Mutating a minibinder against a SnoaL-like protein

The binder covers a helix on a SnoaL-like domain-containing protein from Sphingomonadales, along with neighbouring strands and loops. This surface mixes small residues with polar and charged ones.

Target sequence: MQKLEDRITRLEAESQIRQLVARYCFYIDDRLIDRIPTLFTPDAALRSADGVMNASGVDTIMAQFHGRFDVLGPGHHFMHDVQIDFEGNDQARGRVSGHAELWRRGQMMVTAIRYDDIYRNTADGWKIADRTINFLYYVPVAEYPDILRTLDRNHAYDEPKPADFPEQLPSWTEYEKSRGRA

Starting binder, 67 residues: MPKELMQLAKEVVDQGLSPKAMFDAAHPAALKYLKDKGVKMDKETPKGLTRSMIREYRKEKAEAEAQ

Structure prediction before any mutation:
């Protein structure tokens, strides 16, 4: 029988991680420059699944944000779901789903994403140790009605790139092959 | 902002260059910083970093002079 104190500790850790995930969105969207570094472990990584974005260490992460913020206008991230799996007392894995809207280069962009996260409990609380951004799409809003018809629907960078999910997941490929559609 | 980029921004800004010359002097260092850290970017992010570090130093300089 698990002790009540252990159960409360786990629930408090989940609550802190949910707050961390939410604060990422508000700190980024509101450009709270002095607060953003407090979300991360000093050696944290912030990456994209396709490898285009790859920053290691808080100073590099902040340089990357400064560069991105200068070219982005107003926007907001909408966090929808958080899946948390603990790996002992001081580490957890997360899956976060979300959408965002933002202004970029004179047009409104819409995106749907997943974060694959590693969280670590530190003396200053739970922090992001690794965040990998996966894109379902990132497109001008005018393209939204048709975006799932093509794989090349990630326009976050210089040229269109394939979505990171779901077509490229092993489980998706295996299912489609079993139905004769691969 | 990384300390080495702020130091470079100080050197560039204190020369009194035109806006274009200031950007041209600072931008190669911003590119090198991101490249050396293994950061792969679109073409605009390094330019954004360059403008941000210049803007941040100018703000710090103005605040210090107002004291």
């Amino acid at each position: 029988m698990q002790k009540l104190e252990d159960r409360i500790t786990r629930l408090e850790a989940e609550s802190q991680i949910r707050q961390l995930v939410a604060r990422y969105c508000f700190y980024i969207d509101d450009r709270l420059i002095d607060r953003i570094p407090t979300l991360f472990t000093p050696d944290a990584a912030l990456r994209s699944a396709d490898g285009v974005m790859n920053a290691s260490g808080v100073d590099t992460i902040m340089a990357q944000f400064h560069g991105r913020f200068d070219v982005l206008g107003p926007g907001h991230h909408f966090m929808h779901d958080v899946q948390i799996d603990f790996e002992g007392n001081d580490q957890a894995r997360g899956r976060v789903s979300g959408h965002a809207e933002l202004w970029r280069r004179g047009q409104m962009m819409v995106t749907a994403i997943r974060y694959d996260d590693i969280y670590r409990n530190t003396a200053d609380g739970w922090k992001i140790a690794d965040r990998t951004i996966n894109f379902l799409y990132y497109v001008p809003v005018a393209e939204y009605p048709d975006i799932l018809r093509t794989l090349d629907r990630n326009h976050a960078y210089d040229e269109p790139k394939p979505a990171d999910f779901p077509e490229q997941l092993p489980s998706w490929t295996e299912y489609e092959k079993s139905r004769g559609r691969a | 902002m990384p300390k080495e980029l702020m130091q470079l921004a100080k050197e560039v800004v204190d020369q009194g260059l035109s806006p274009k010359a200031m950007f041209d002097a600072a931008h190669p260092a911003a590119l090198k910083y991101l490249k050396d850290k293994g950061v792969k970017m679109d073409k605009e992010t390094p330019k954004g970093l360059t403008r941000s570090m210049i803007r941040e130093y100018r703000k710090e300089k103005a605040e210090a002079e107002a004291q």

All structures and binding changes here are computed, not measured. Each step mutates the baseline, the best binder so far.

Step 1. Binder Pro2 rests on target Asp59 and Ala63, Gly16 has no steady contact, and Ser52 hydrogen-bonds to the backbone of target His66. Is binding gained or reduced with P2S+G16N+S52A?

Result: Greatly reduced, by prediction. Ser2 keeps only target Asp59, Ala52 touches His66 without the hydrogen bond, and binder Tyr33 leaves target Ala63. Thinner cover over that alanine may contribute. The baseline stays.

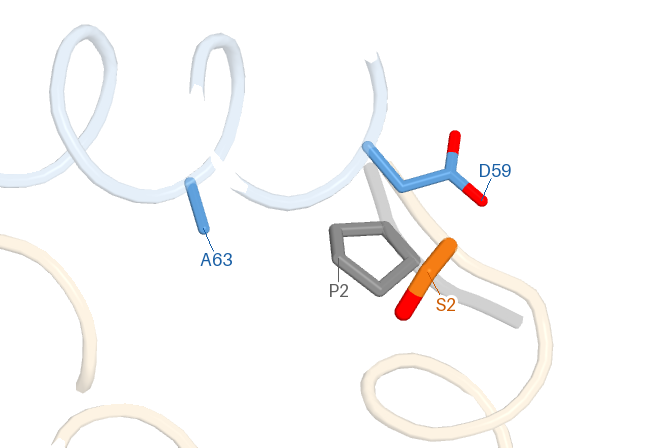
P2S beside target Asp59 and Ala63, with the old side chain gray, the new one orange and target residues blue. The close-ups each come from a single predicted structure, whose polar contacts are dashed; only those that persist from model to model count as bonds in the text.

Step 2. Binder loop residues Met1 and Lys40 lie against target His66 and Val52, respectively. What's the likely effect of M1H+K40N?

Result: Likely a large loss in binding. No reliable pose emerges, so contacts cannot explain it, and both mutations are dropped.

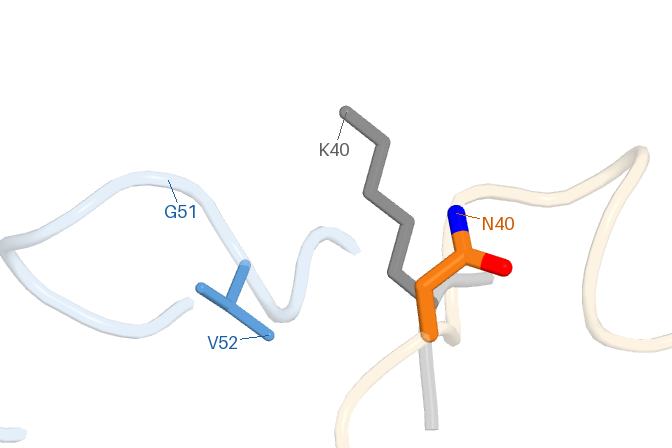
K40N near target Gly51 and Val52.

Step 3. In the binder's second helix, Leu34 grazes target Ala63, while binder Met22 and Ala66 make no lasting contact. In which direction does M22E+L34M+A66G push binding?

Result: Upward, in the prediction, and all three enter the baseline. None of the new residues steadily touches the target. However, binder Val39 gains target Thr60, and Lys40 trades target Val52 for packing and a backbone hydrogen bond with Asn54, while binder Tyr33 loosens from target Ala63. The benefit may be indirect, through a better-seated loop.

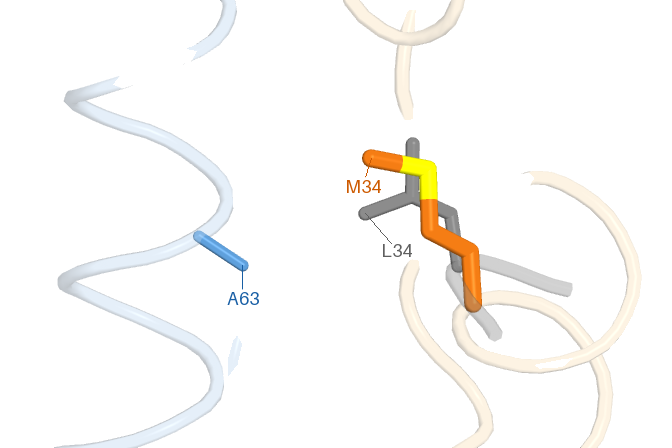
L34M near target Ala63.

Step 4. In the same helix, binder Ala25 has no steady contact, and Tyr33 only brushes target Asp59, Thr60 and Ala63. Would A25L+Y33W make the binder better?

Result: Probably, yes, and both are kept. Trp33 settles on target Thr60 and Ala63, and binder Met41 also reaches Ala63, although binder Ser52 loses its hydrogen bond. The larger ring may cover these small side chains better, but Leu25 could contribute too.

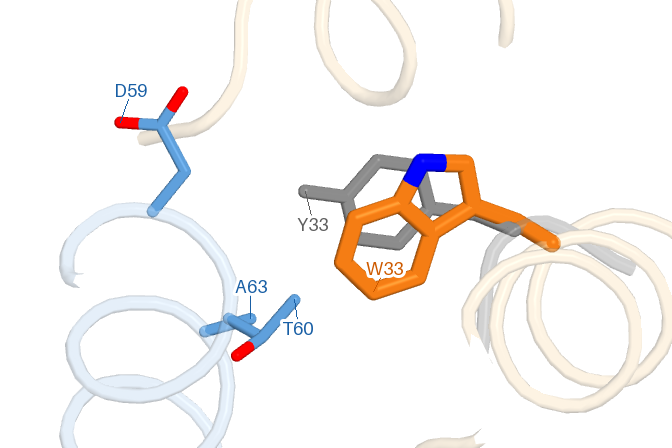
Y33W beside target Asp59, Thr60 and Ala63.

Step 5. Binder Met41 leans on target Ala63 and Gln64, and Arg55, in the third helix, forms a salt bridge with target Asp70. What is the consequence of M41K+R55H for target engagement?

Result: Probably far weaker engagement, with no dependable pose, so the baseline holds. Histidine, shorter and mostly neutral, may give up the bridge, while lysine may put charge on a nonpolar spot.

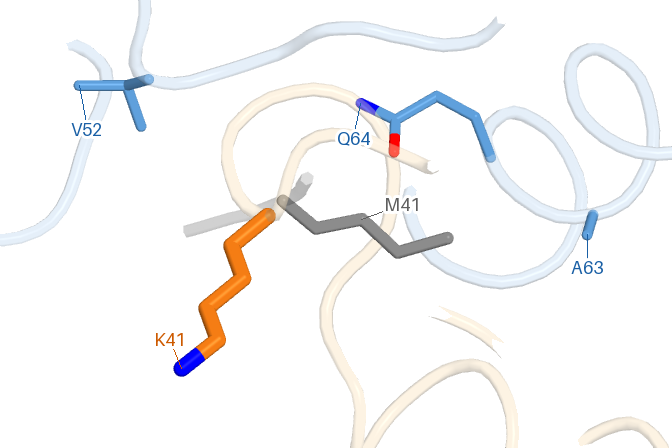
M41K laid onto the earlier pose, near target Val52, Ala63 and Gln64.

Step 6. Binder Met1 touches target His66 and hydrogen-bonds to it through its own backbone. Binder Lys40 bonds to the backbones of target Gly51 and Asn54. Suppose M1N+K40R were introduced: what would happen to binding?

Result: It would probably weaken, and neither is kept. Asn1 hardly reaches the target. Arg40 moves onto target Met53, Gln64, Arg68 and Tyr157, close to the positive charges of Arg68 and Arg104. Binder Lys37 and Gly38 gain backbone bonds, but Val39 and Met41 lose packing. Repulsion and lost packing may outweigh the new bonds.

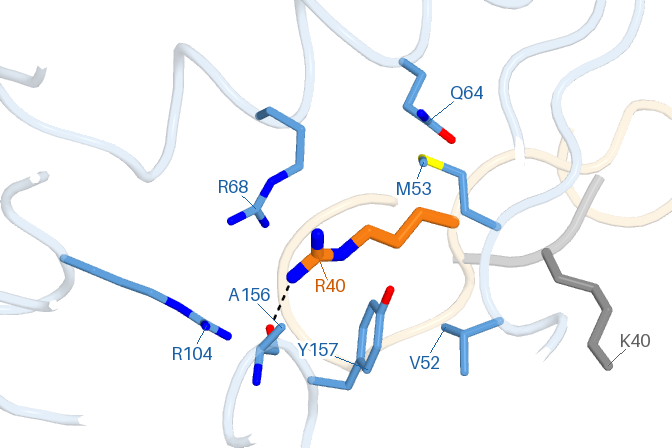
K40R with the old binder laid onto the new pose, near target Met53, Gln64, Arg68, Arg104 and Tyr157.

Step 7. Binder Lys40 holds target Gly51 and Asn54. In the third helix, Glu44 touches target Val71 and pairs with Arg104 and Arg105, while binder Leu49 covers target Ala63. Is binding gained or reduced with K40L+E44Y+L49I?

Result: Sharply reduced, by prediction, and the set is discarded. The binder cannot be placed reliably. Removing the negative charge that faces two arginines is one plausible cause.

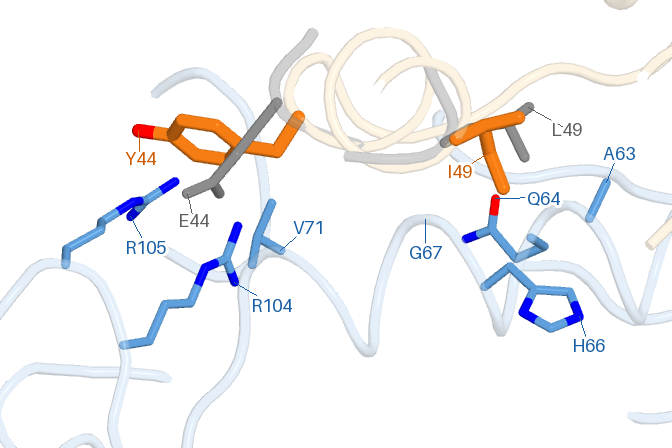
E44Y+L49I laid onto the earlier pose, near target Ala63, Val71, Arg104 and Arg105.

Step 8. Binder Lys43 meets target Asp158 through packing and a backbone hydrogen bond. Binder Thr45 sits on target Gly67 and Arg68, hydrogen-bonding to the latter. What's the likely effect of K43R+T45W?

Result: Likely a loss in binding, so the baseline stands. Arg43 gains a salt bridge to target Asp158, and Trp45 spreads onto target Met53, Gln64 and Val71. Yet target Arg68 loses both the hydrogen bond and its salt bridge with binder Asp42. Added bulk seems a poor exchange for those polar partners.

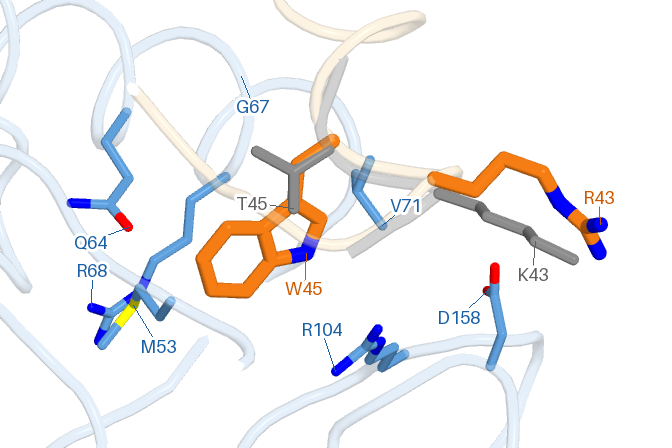
K43R+T45W among target Met53, Gly67, Arg68 and Asp158.

Step 9. Binder Trp33 covers target Thr60 and Ala63, and Val39, in the following binder loop, also touches Thr60. In which direction does W33Y+V39A push binding?

Result: Upward, as modelled. Both are carried forward, restoring the original Tyr33. The two new residues only skim the target, but binder Met34 now lies across target Thr60, Ala63 and Gln64, the last two vacated by binder Met41. Smaller neighbours may give Met34 room to settle.

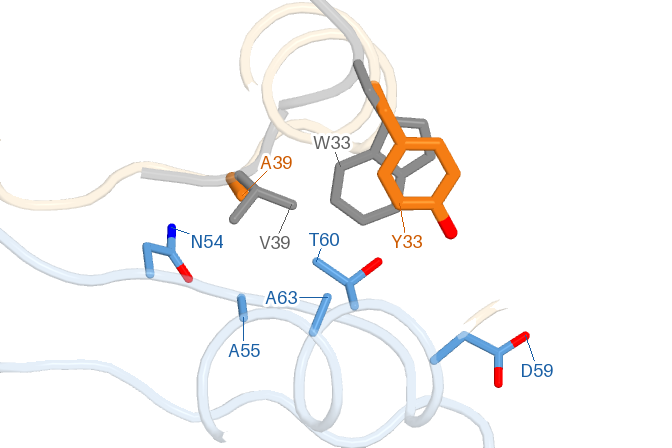
W33Y+V39A near target Asn54, Asp59, Thr60 and Ala63.

Step 10. Binder Met34 occupies that helical patch, while Met41 touches target Met53 and pairs backbones with Val52. Would M34F+M41R make the binder better?

Result: Probably not; it looks far worse, has no trustworthy pose, and is set aside. A rigid ring may not fit where flexible methionine does, and arginine adds positive charge near an arginine-rich surface.

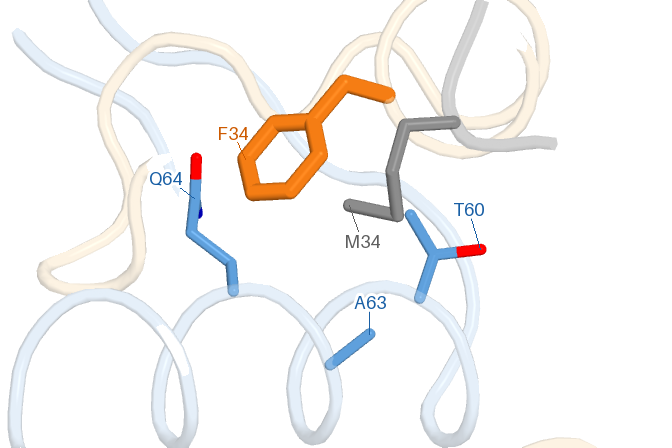
M34F laid onto the earlier pose, beside target Thr60, Ala63 and Gln64.

Step 11. Binder Met1 holds target His66. Binder Gly38 and Ala39 lightly touch target Asn54, with Ala39 also grazing target Thr60. What is the consequence of M1L+G38S+A39L for target engagement?

Result: Probably much weaker engagement, leaving the baseline unchanged. Leu1 loses the hydrogen bond to target His66, Ser38 pairs backbones with target Asn54, and Leu39 reaches target Ala55 and Thr60. Binder Met34 loses its whole patch, suggesting that the bulkier Leu39 crowds it out.

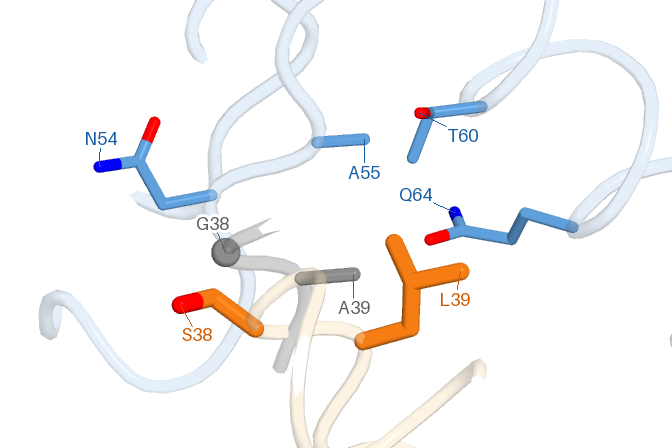
G38S+A39L beside target Asn54, Ala55 and Thr60.

Step 12. Binder Ala39 just reaches target Asn54 and Thr60, and binder Leu49 rests on target Ala63. Suppose A39S+L49M were introduced: what would happen to binding?

Result: It would probably weaken greatly, so neither is retained. Ser39 contacts target Asn54 and Met49 keeps target Ala63, but binder Met34 leaves that alanine. Binder Met1 loses its hydrogen bond, and Lys40 switches backbone partner from target Asn54 to Val52. A shifted loop may be part of the cost.

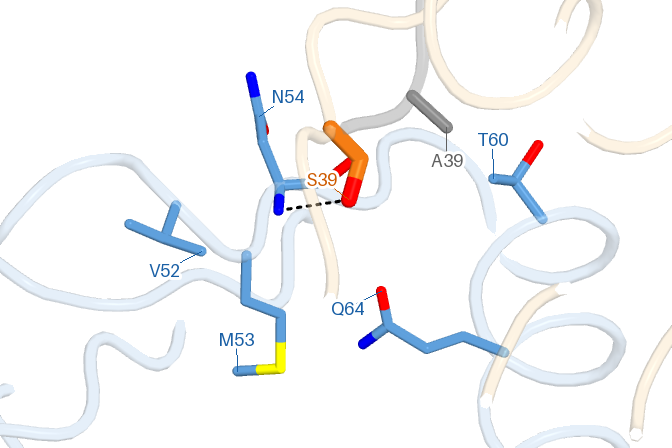
A39S near target Val52, Asn54 and Thr60.

Step 13. Binder Lys40 bonds to target Gly51 and Asn54. Binder Asp42 lies against target Met53 and Tyr157 and bridges to Arg68, though close to the like-charged Asp158. Is binding gained or reduced with K40S+D42I?

Result: Heavily reduced, by prediction, with no convincing pose, and both are dropped. Isoleucine cannot form the salt bridge and serine lacks lysine's reach; either could matter.

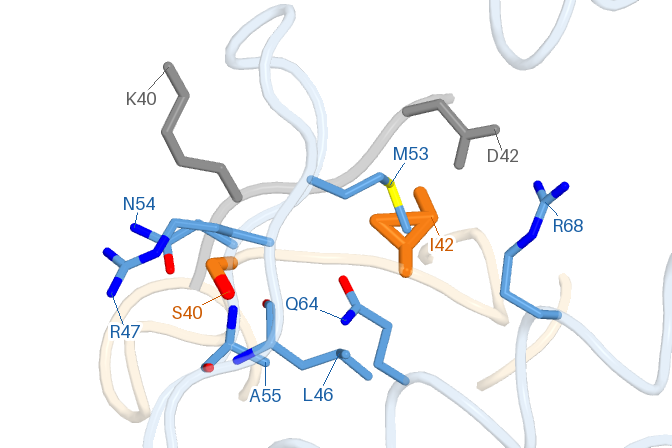
K40S+D42I laid onto the earlier pose, near target Met53, Asn54 and Arg68.

Step 14. Binder Leu49 contacts target Ala63, while binder Ser52, a helical turn away, grazes target His66 and Asp70. What's the likely effect of L49V+S52T?

Result: Likely a large loss in binding, with placement uncertain, so the baseline remains. Both new side chains branch next to the backbone, which helices tend to disfavor, and valine may fall short of target Ala63.

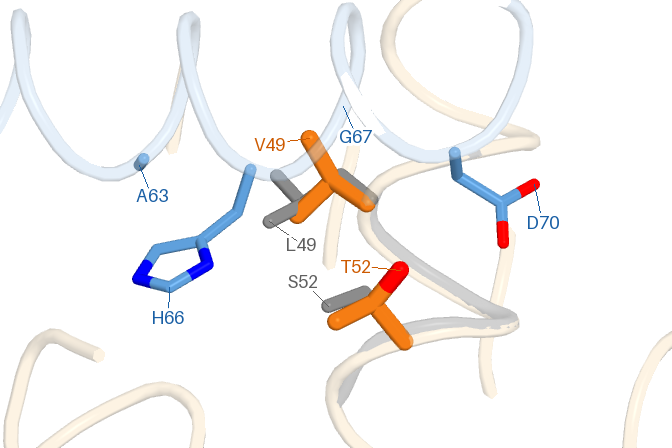
L49V+S52T laid onto the earlier pose, beside target Ala63, His66 and Asp70.

Step 15. Binder Leu5, in the first helix, brushes target Ala63, and binder Lys40 and Met41 pair backbones with target Asn54 and Val52. In which direction does L5T+K40Y+M41D push binding?

Result: Steeply downward, as computed, and none is kept. With no reliable pose the cause is unclear, though replacing both loop side chains may disturb the shape that backbone pairing needs.

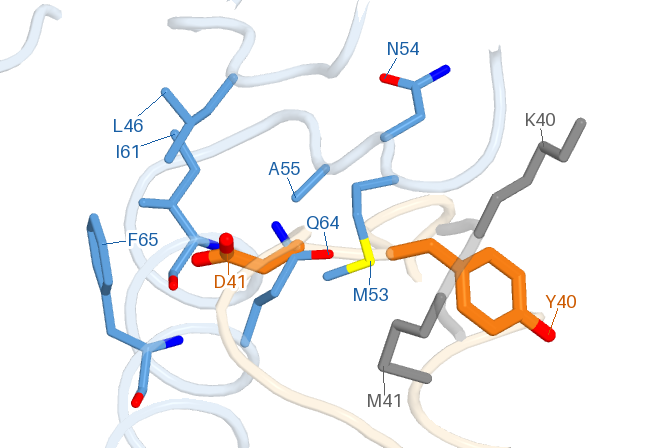
K40Y+M41D laid onto the earlier pose, near target Met53, Asn54 and Gln64.

Step 16. Binder Gly48 skims target His66, Gly67, Asp70 and Val71. Binder Leu49 covers target Ala63, and binder Arg51 forms a salt bridge with target Asp70. Would G48F+L49E+R51Q make the binder better?

Result: Probably not; it looks far worse, lacks a dependable pose, and is discarded. Phenylalanine may wedge the helices apart, glutamate puts charge at a nonpolar contact, and glutamine cannot keep the bridge.

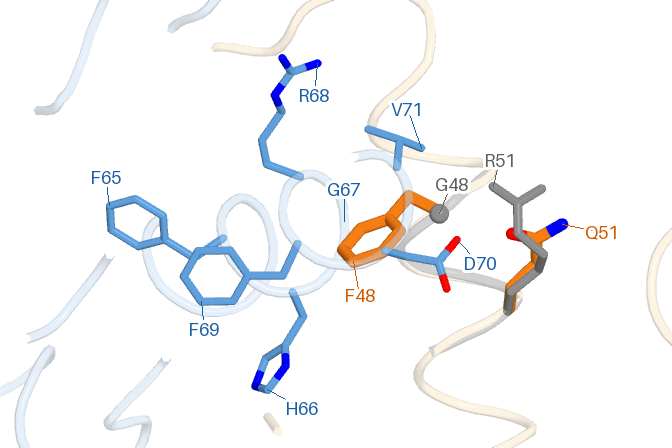
G48F+R51Q laid onto the earlier pose, beside target His66, Gly67, Asp70 and Val71.

The best design comes from step 9 and is predicted to bind far better than the start, with a confidently modelled interface. It carries M22E+A25L+L34M+V39A+A66G.

Final sequence: MPKELMQLAKEVVDQGLSPKAEFDLAHPAALKYMKDKGAKMDKETPKGLTRSMIREYRKEKAEAEGQ

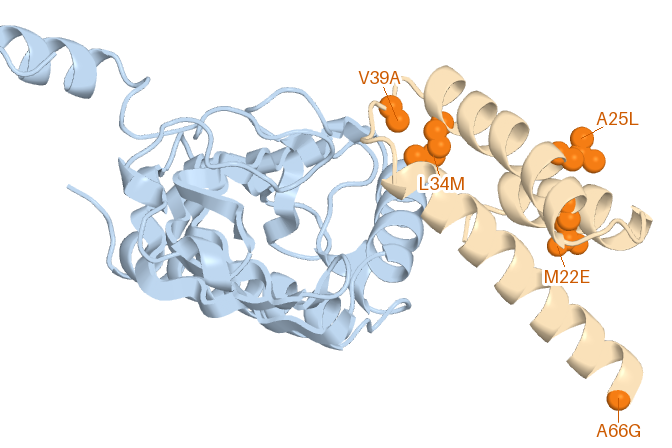
The final complex, with the target pale blue, the binder pale orange and side chains that differ from the start as orange spheres.

What does this target want from a binder? Mutations always came in groups, so preferences at single positions are inferences. The predictions favor nonpolar cover over target Ala63 and its neighbours, supplied by binder Pro2, Met34 and Leu49, with a small alanine at 39 leaving room and Met1 against target His66. They also favor Lys40 and Met41 in the binder loop, pairing backbones with target Asn54 and Val52.

Around that patch, they favor matched polar partners: binder Asp42 and Thr45 for target Arg68, binder Glu44 for target Arg104 and Arg105, and binder Arg51 and Arg55 for target Asp70. They argue against removing those charges, replacing binder Met1, Lys40, Met41 or Leu49, and adding bulk at binder positions 39, 45 or 48, even where a larger side chain touches more of the target.